The target, a DUF952 domain-containing protein from Vibrio (possibly one domain of it): MLYHLLTKDDYRKYESTEYYKPASFKNDGFIHLAYKEQVQKILDCFFVGVNEVYLLEIDINAVAQSLKDEPPAGIVDNGVLYPHLYSPLWKQAVVKTIRLVTDSAGALKANL

The starting binder, a 116-residue nanobody: EVQLVESGGGQVETGGSLRLSCQASGSSFSYYNMAWFRQRPGKEREFVATIMPWDGSTTYGSSVKGRFTISRDNAKSTVYLQMNSLKPEDTAVYYCYASNLTSKSWGQGTQVTVSS

The predicted pose of the binder on its target:
Amino acid sequence: MLYHLLTKDDYRKYESTEYYKPASFKNDGFIHLAYKEQVQKILDCFFVGVNEVYLLEIDINAVAQSLKDEPPAGIVDNGVLYPHLYSPLWKQAVVKTIRLVTDSAGALKANL
Amino acid sequence: EVQLVESGGGQVETGGSLRLSCQASGSSFSYYNMAWFRQRPGKEREFVATIMPWDGSTTYGSSVKGRFTISRDNAKSTVYLQMNSLKPEDTAVYYCYASNLTSKSWGQGTQVTVSS
């Protein structure tokens, strides 16, 4: 399974479309995805101070033809690759949506 | 890696405004999540605002929402915090913060003092 992380506002945009493109797609040419074990680090690094996040759980087989494991943008390659999707995200490829909210300590935990 | 230098702190009256700047040095500024934190006297460092690298989405701490605005200028490698309607409780050292998947960097901080 692959994961895509959305703020509440971005999740609203996702809900209204059959093929989703985050705003970053225009400049990057791909969608940032994550494997299960990478989700918590993305939360910790990029969702600082955010209290509500939506995880899209994506069937890897539904997107495999447009998927490429690459180094994260703007970082020296340390051998850790992240899945990049070189197409819009087809809504039918999403098998589950998980809503995360901060716990009593104010942390977002993926619990995957 | 990125190095961060804050500026624009100072003393201001209640109801006043200040604009903080954080100049980043190093490559890849446009790929960093940028944030402001503050440390009020006798308190732990707390979240103020963040701005996403990709789409410019912003998130604010509840105590500053509607009064503070974070922005970034990737061409100048600079992030800003516009602080309006300042209150004595906003008195703190304000820290710029940058993060990506491999590194986290803090500025040295700039003092903001809001007088009654």

The site was a largely hydrophobic stretch of the target from Lys41 to Val50, flanked by a loop spanning Pro72 to Ile75 and a more polar edge around Asp10 and Ser24. The nanobody's CDR1 lay against that loop, CDR2 covered target Phe46 and reached the polar edge, and CDR3 ran along target Lys41 and Cys45. Numbering is sequential along each chain, with no antibody scheme applied. All structures and binding effects here were computed, and none was measured.

The first mutant changed tryptophan 54 to phenylalanine in CDR2 and was predicted to leave binding about the same. Tryptophan had rested on target Ser24, His32 and Phe46, whereas the smaller ring touched Ser24 and Ala73. The contacts shifted with no evident net gain, so the starting design remained the current lead.

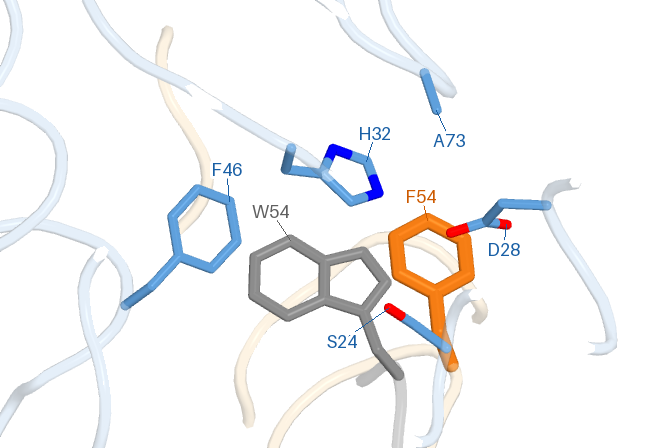
Tryptophan 54 to phenylalanine near target Ser24, His32, Phe46 and Ala73, with the old side chain gray, the new one orange and target residues blue. These views use one predicted model apiece and draw its polar contacts as dashes; the text counts only contacts that most of the models share.

Changing tyrosine 31 to phenylalanine together with serine 99 to valine was predicted to diminish binding sharply. No reliable bound arrangement emerged. In the lead, Tyr31 of CDR1 lay on target Ala73 and Gly74, while Ser99 of CDR3 hydrogen-bonded to the backbone of target Cys45. Valine has no hydroxyl to offer that backbone, a plausible cause, although the two mutations were not separated.

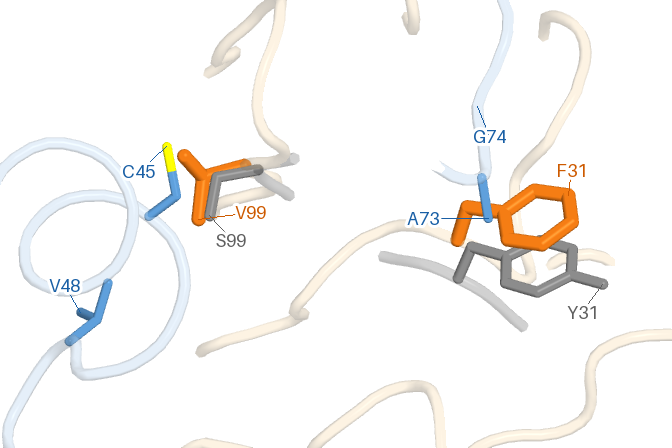
Tyrosine 31 to phenylalanine and serine 99 to valine, with target Cys45, Val48, Ala73 and Gly74.

Tyrosine 31 to histidine, paired with leucine 101 to methionine in CDR3, was inferior by the score. Histidine kept the contacts with target Ala73 and Gly74. Methionine preserved the backbone hydrogen bond to target Lys41 and much of leucine's hydrophobic nest, including Ile42, Phe46, Pro72 and Tyr82, adding Cys45 but losing Ile75. A flexible chain may have fitted less snugly, but either mutation could have been responsible.

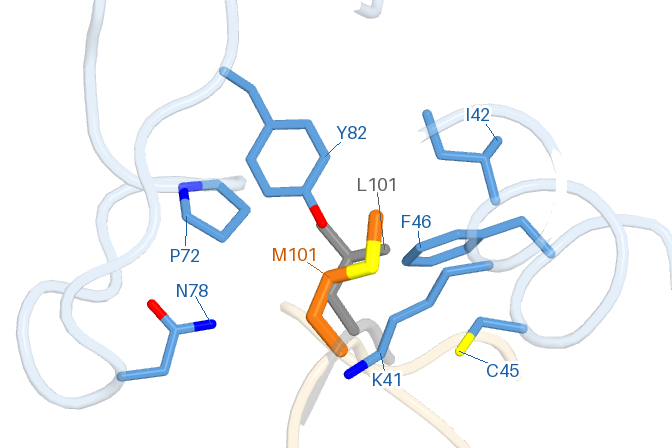
Leucine 101 to methionine among target Lys41, Ile42, Cys45, Phe46, Pro72 and Tyr82.

The combination of tyrosine 31 to serine and tyrosine 97 to isoleucine was predicted to destabilize the complex. Ser31 only grazed the target, and neighboring binder Ser28 lost its hold on target Gly74, including a hydrogen bond to its backbone. In CDR3, Tyr97 had brushed target Val48, while isoleucine made no lasting contact. A loosened CDR1 was one possible explanation.

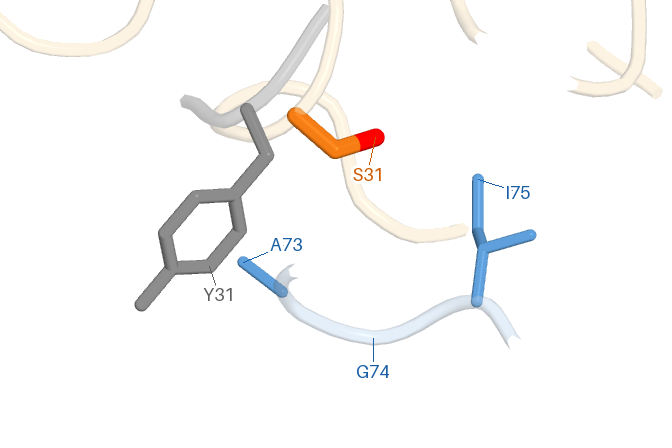
Tyrosine 31 to serine beside target Ala73, Gly74 and Ile75.

Serine 99 to phenylalanine with leucine 101 to glycine was far inferior by the score, and the nanobody could not be placed with confidence. The pair put a bulky ring where a hydroxyl had met the target Cys45 backbone and removed the side chain nestled against target Phe46 and Tyr82. Either change might have been enough.

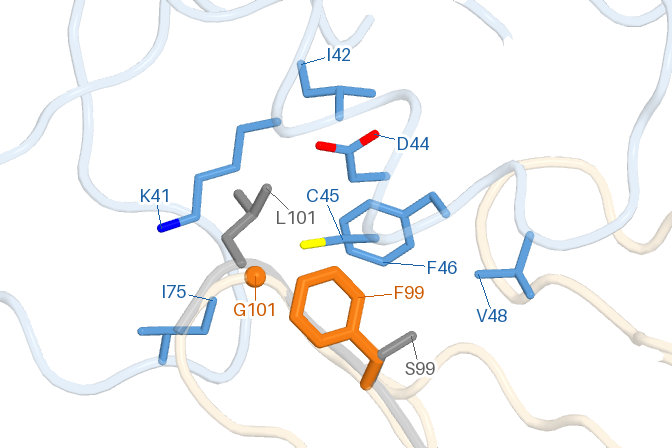
Serine 99 to phenylalanine and leucine 101 to glycine, laid onto the earlier design's pose near target Lys41, Ile42, Cys45 and Phe46.

On its own, serine 99 to arginine was predicted to diminish binding severely. Again there was no trustworthy model of the complex, this time from a single mutation. Arginine can donate hydrogen bonds, but its long, charged side chain probably could not fit where serine had approached the target Cys45 backbone.

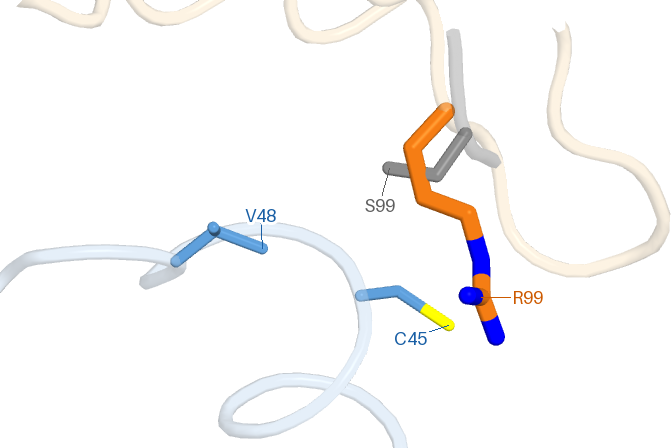
Serine 99 to arginine with target Cys45 and Val48.

Tyrosine was also tried in CDR2: tryptophan 54 to tyrosine left predicted binding essentially unchanged. The new ring retained target Ser24 and His32 but gave up Phe46, and binder Asp55 picked up target Ala23. The position appeared to tolerate different aromatic rings, and the lead stayed as it was.

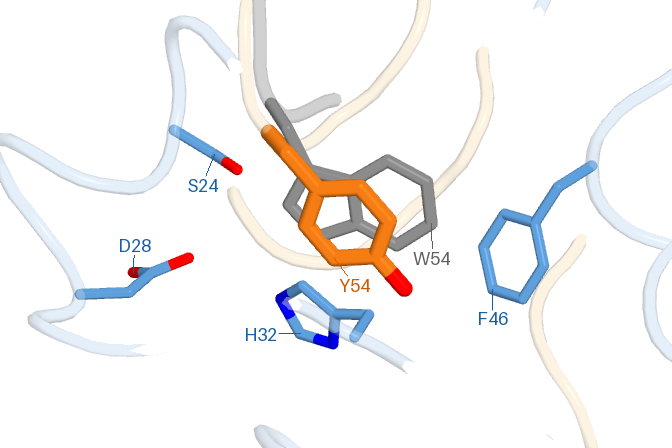
Tryptophan 54 to tyrosine near target Ser24, Asp28, His32 and Phe46.

Methionine 52 to glutamine, also in CDR2, was predicted to boost binding. Methionine had simply leaned on target Phe46 and Phe47. Glutamine, of similar length, still touched target Phe47 and added a hydrogen bond to the Phe46 backbone. Even a hydrophobic patch has polar backbone atoms, and giving one a partner likely explained the gain. This mutant became the current lead.

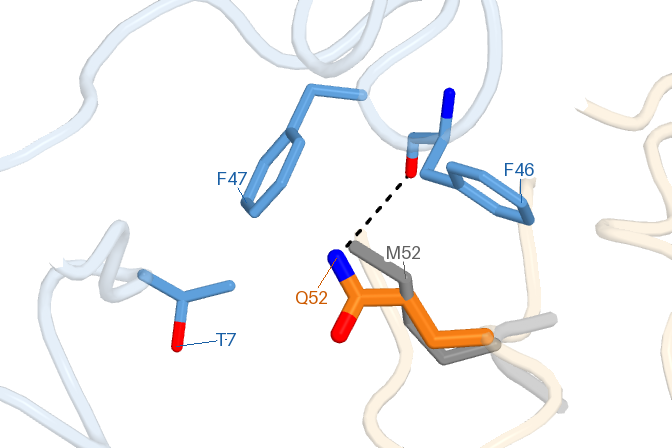
Methionine 52 to glutamine with target Thr7, Phe46 and Phe47.

Next door, proline 53 to leucine was predicted to destabilize the complex greatly. Both residues contacted target Phe46, and binder Trp54 even gained a backbone hydrogen bond to target Ser24, but binder Ser28 came away from target Gly74. Proline restricts the backbone, so replacing it may have reshaped CDR2 and disturbed how the nanobody sat.

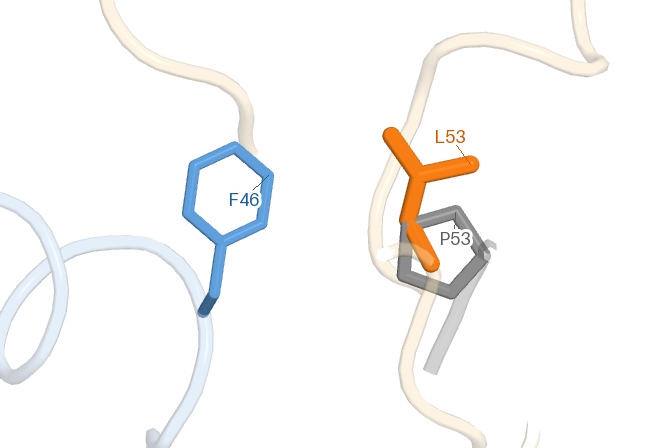
Proline 53 to leucine against target Phe46.

With asparagine 100 to serine in CDR3, the design was inferior by the score. Asparagine had rested against target Ile75, whereas the shorter serine only skimmed target Cys45 and Phe46. The lost reach toward Ile75 probably mattered more than a new contact between binder Leu101 and target Lys41.

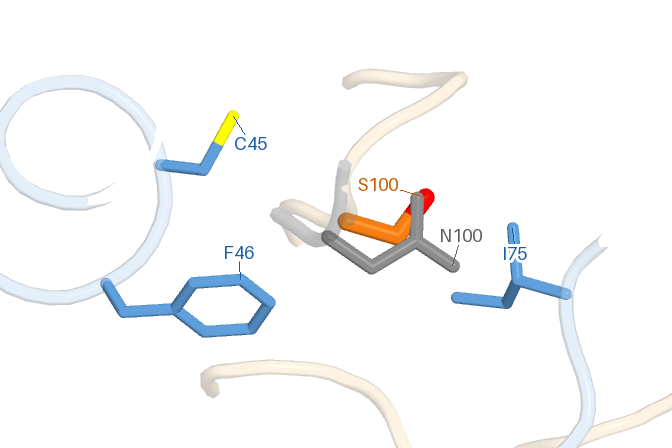
Asparagine 100 to serine near target Cys45, Phe46 and Ile75.

Glutamine 52 to isoleucine was predicted to diminish binding by a wide margin. Isoleucine still touched target Phe47, but its side chain could not hydrogen-bond to the Phe46 backbone. That supported the polar explanation for glutamine's advantage, though isoleucine's branching close to the backbone may have carried its own cost.

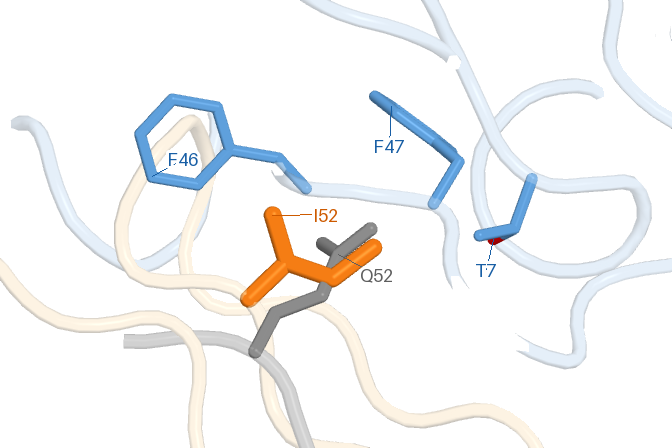
Glutamine 52 to isoleucine with target Thr7, Phe46 and Phe47.

Threonine 59 to tryptophan, at the far end of CDR2, made no appreciable difference to the score. The large ring kept threonine's contact with target Val50 and extended to target Thr7. There seemed to be room here, but filling it brought no predicted benefit, so Thr59 stayed.

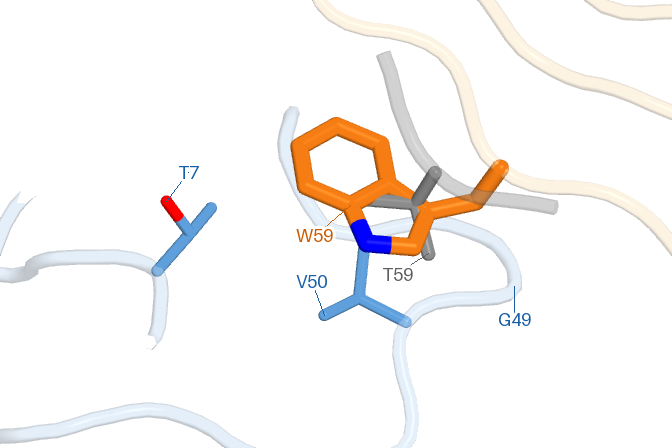
Threonine 59 to tryptophan beside target Thr7, Gly49 and Val50.

Serine 99 to tyrosine was predicted to destabilize the complex drastically. No dependable docking was found. Tyrosine has a hydroxyl too, but carries it at the end of a large ring, presumably too far out to replace serine's bond to target Cys45.

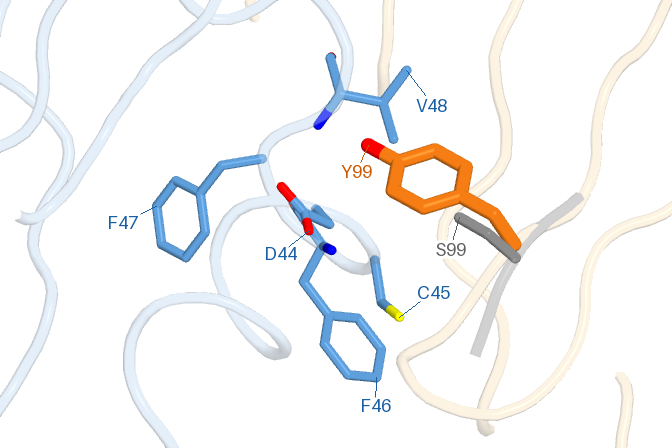
Serine 99 to tyrosine, laid onto the earlier design's pose near target Asp44, Cys45, Phe46 and Val48.

The mutant combining tyrosine 31 to serine and serine 99 to asparagine was far inferior by the score. It also lacked a credible bound arrangement. An earlier mutant containing Ser31 had still docked, so suspicion fell on Asn99: even a modest polar side chain may have been too large beside target Cys45. The pairing left that unproven.

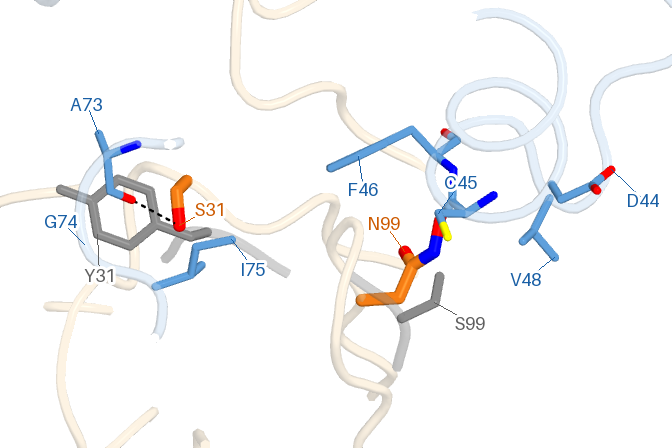
Tyrosine 31 to serine and serine 99 to asparagine, with target Cys45, Phe46, Ala73 and Gly74.

Tryptophan 54 to phenylalanine, now made alongside Gln52, was predicted to stabilize the complex. The ring kept target His32 and traded Phe46 for Ala73, while binder Asp55 gained hydrogen bonds to target Ser24, including its backbone. The smaller ring may have let CDR2 settle closer. This mutation had been neutral alongside Met52, so its value apparently depended on context. The current lead now carried Gln52 and Phe54.

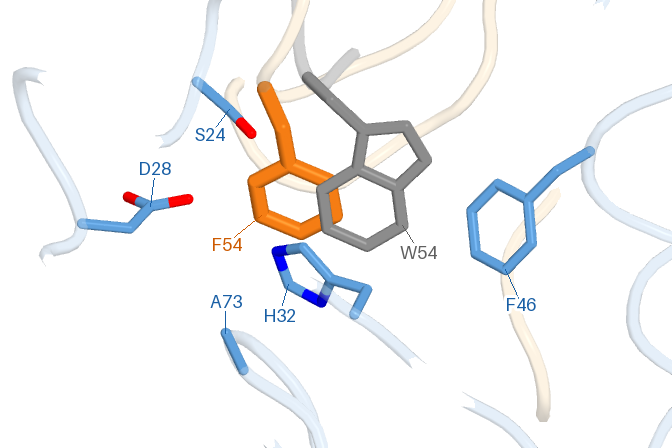
Tryptophan 54 to phenylalanine near target Ser24, Asp28, His32, Phe46 and Ala73.

In CDR3, threonine 102 to aspartate was predicted to diminish binding markedly. Aspartate still touched target Ile75, but placed a negative charge against a hydrocarbon side chain, which would likely be costly if it had to shed water. Binder Asp55 also lost its hydrogen bonds to target Ser24, hinting at a wider shift.

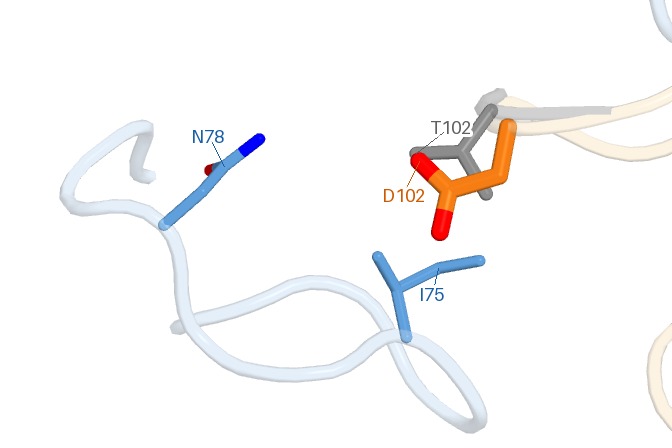
Threonine 102 to aspartate with target Ile75 and Asn78.

Phenylalanine 54 to serine together with aspartate 55 to serine was superior by the score. Ser54 gave up the ring's contacts with target His32 and Ala73, touching Ser24 and hydrogen-bonding to Asp28 instead. Ser55 lost aspartate's bonds to target Ser24 and made only glancing contact, but it removed a negative charge from near target Asp10. Binder Leu101 also left target Ile75. The new hydrogen bond, relief of charge repulsion, or both could have produced the gain, and this mutant became the current lead.

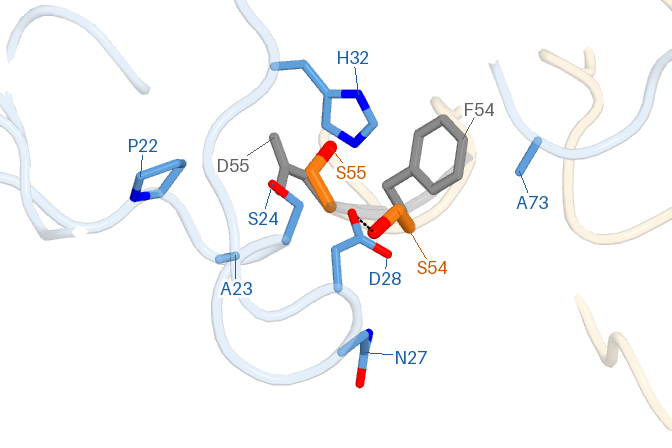
Phenylalanine 54 to serine and aspartate 55 to serine, with target Ala23, Ser24, Asp28, His32 and Ala73.

That design was the best overall: EVQLVESGGGQVETGGSLRLSCQASGSSFSYYNMAWFRQRPGKEREFVATIQPSSGSTTYGSSVKGRFTISRDNAKSTVYLQMNSLKPEDTAVYYCYASNLTSKSWGQGTQVTVSS

It differed from the start by methionine 52 to glutamine, tryptophan 54 to serine and aspartate 55 to serine, all in CDR2. It was far superior to the start by the score, with a confidently modelled interface in which binder Ser57 also hydrogen-bonded to target Asp10.

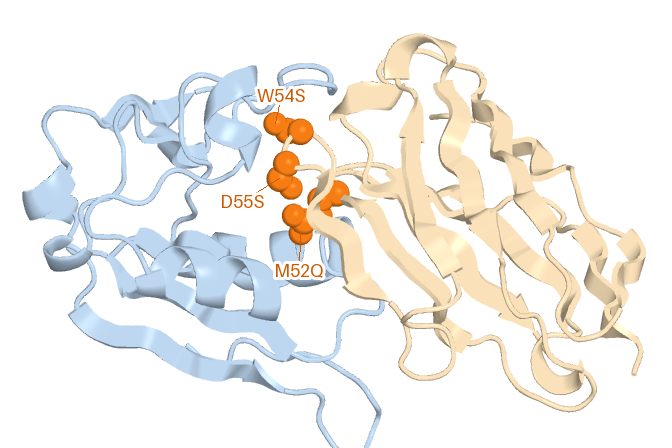
The whole final complex, with the target pale blue, the binder pale orange and side chains that differ from the start as orange spheres.

Against this target, the predictions favored a binder that covered the hydrophobic patch while satisfying its backbone. That meant a small hydroxyl at binder position 99 for target Cys45, glutamine at 52 for the target Phe46 backbone, and Pro53 against Phe46. Leu101 sat among target Phe46, Pro72 and Tyr82, while binder Tyr31 and Ser28 held the loop at target Gly74, although positions 31 and 101 were only changed in pairs. At the acidic edge formed by target Asp10 and Asp28, the predictions preferred small, neutral hydrogen-bonding residues at binder positions 54 and 55, taken together. They disfavored every larger replacement tried for Ser99, isoleucine at 52, leucine at 53, a shorter side chain at 100 and a negative charge at 102, and gave no reward for extra bulk at 59.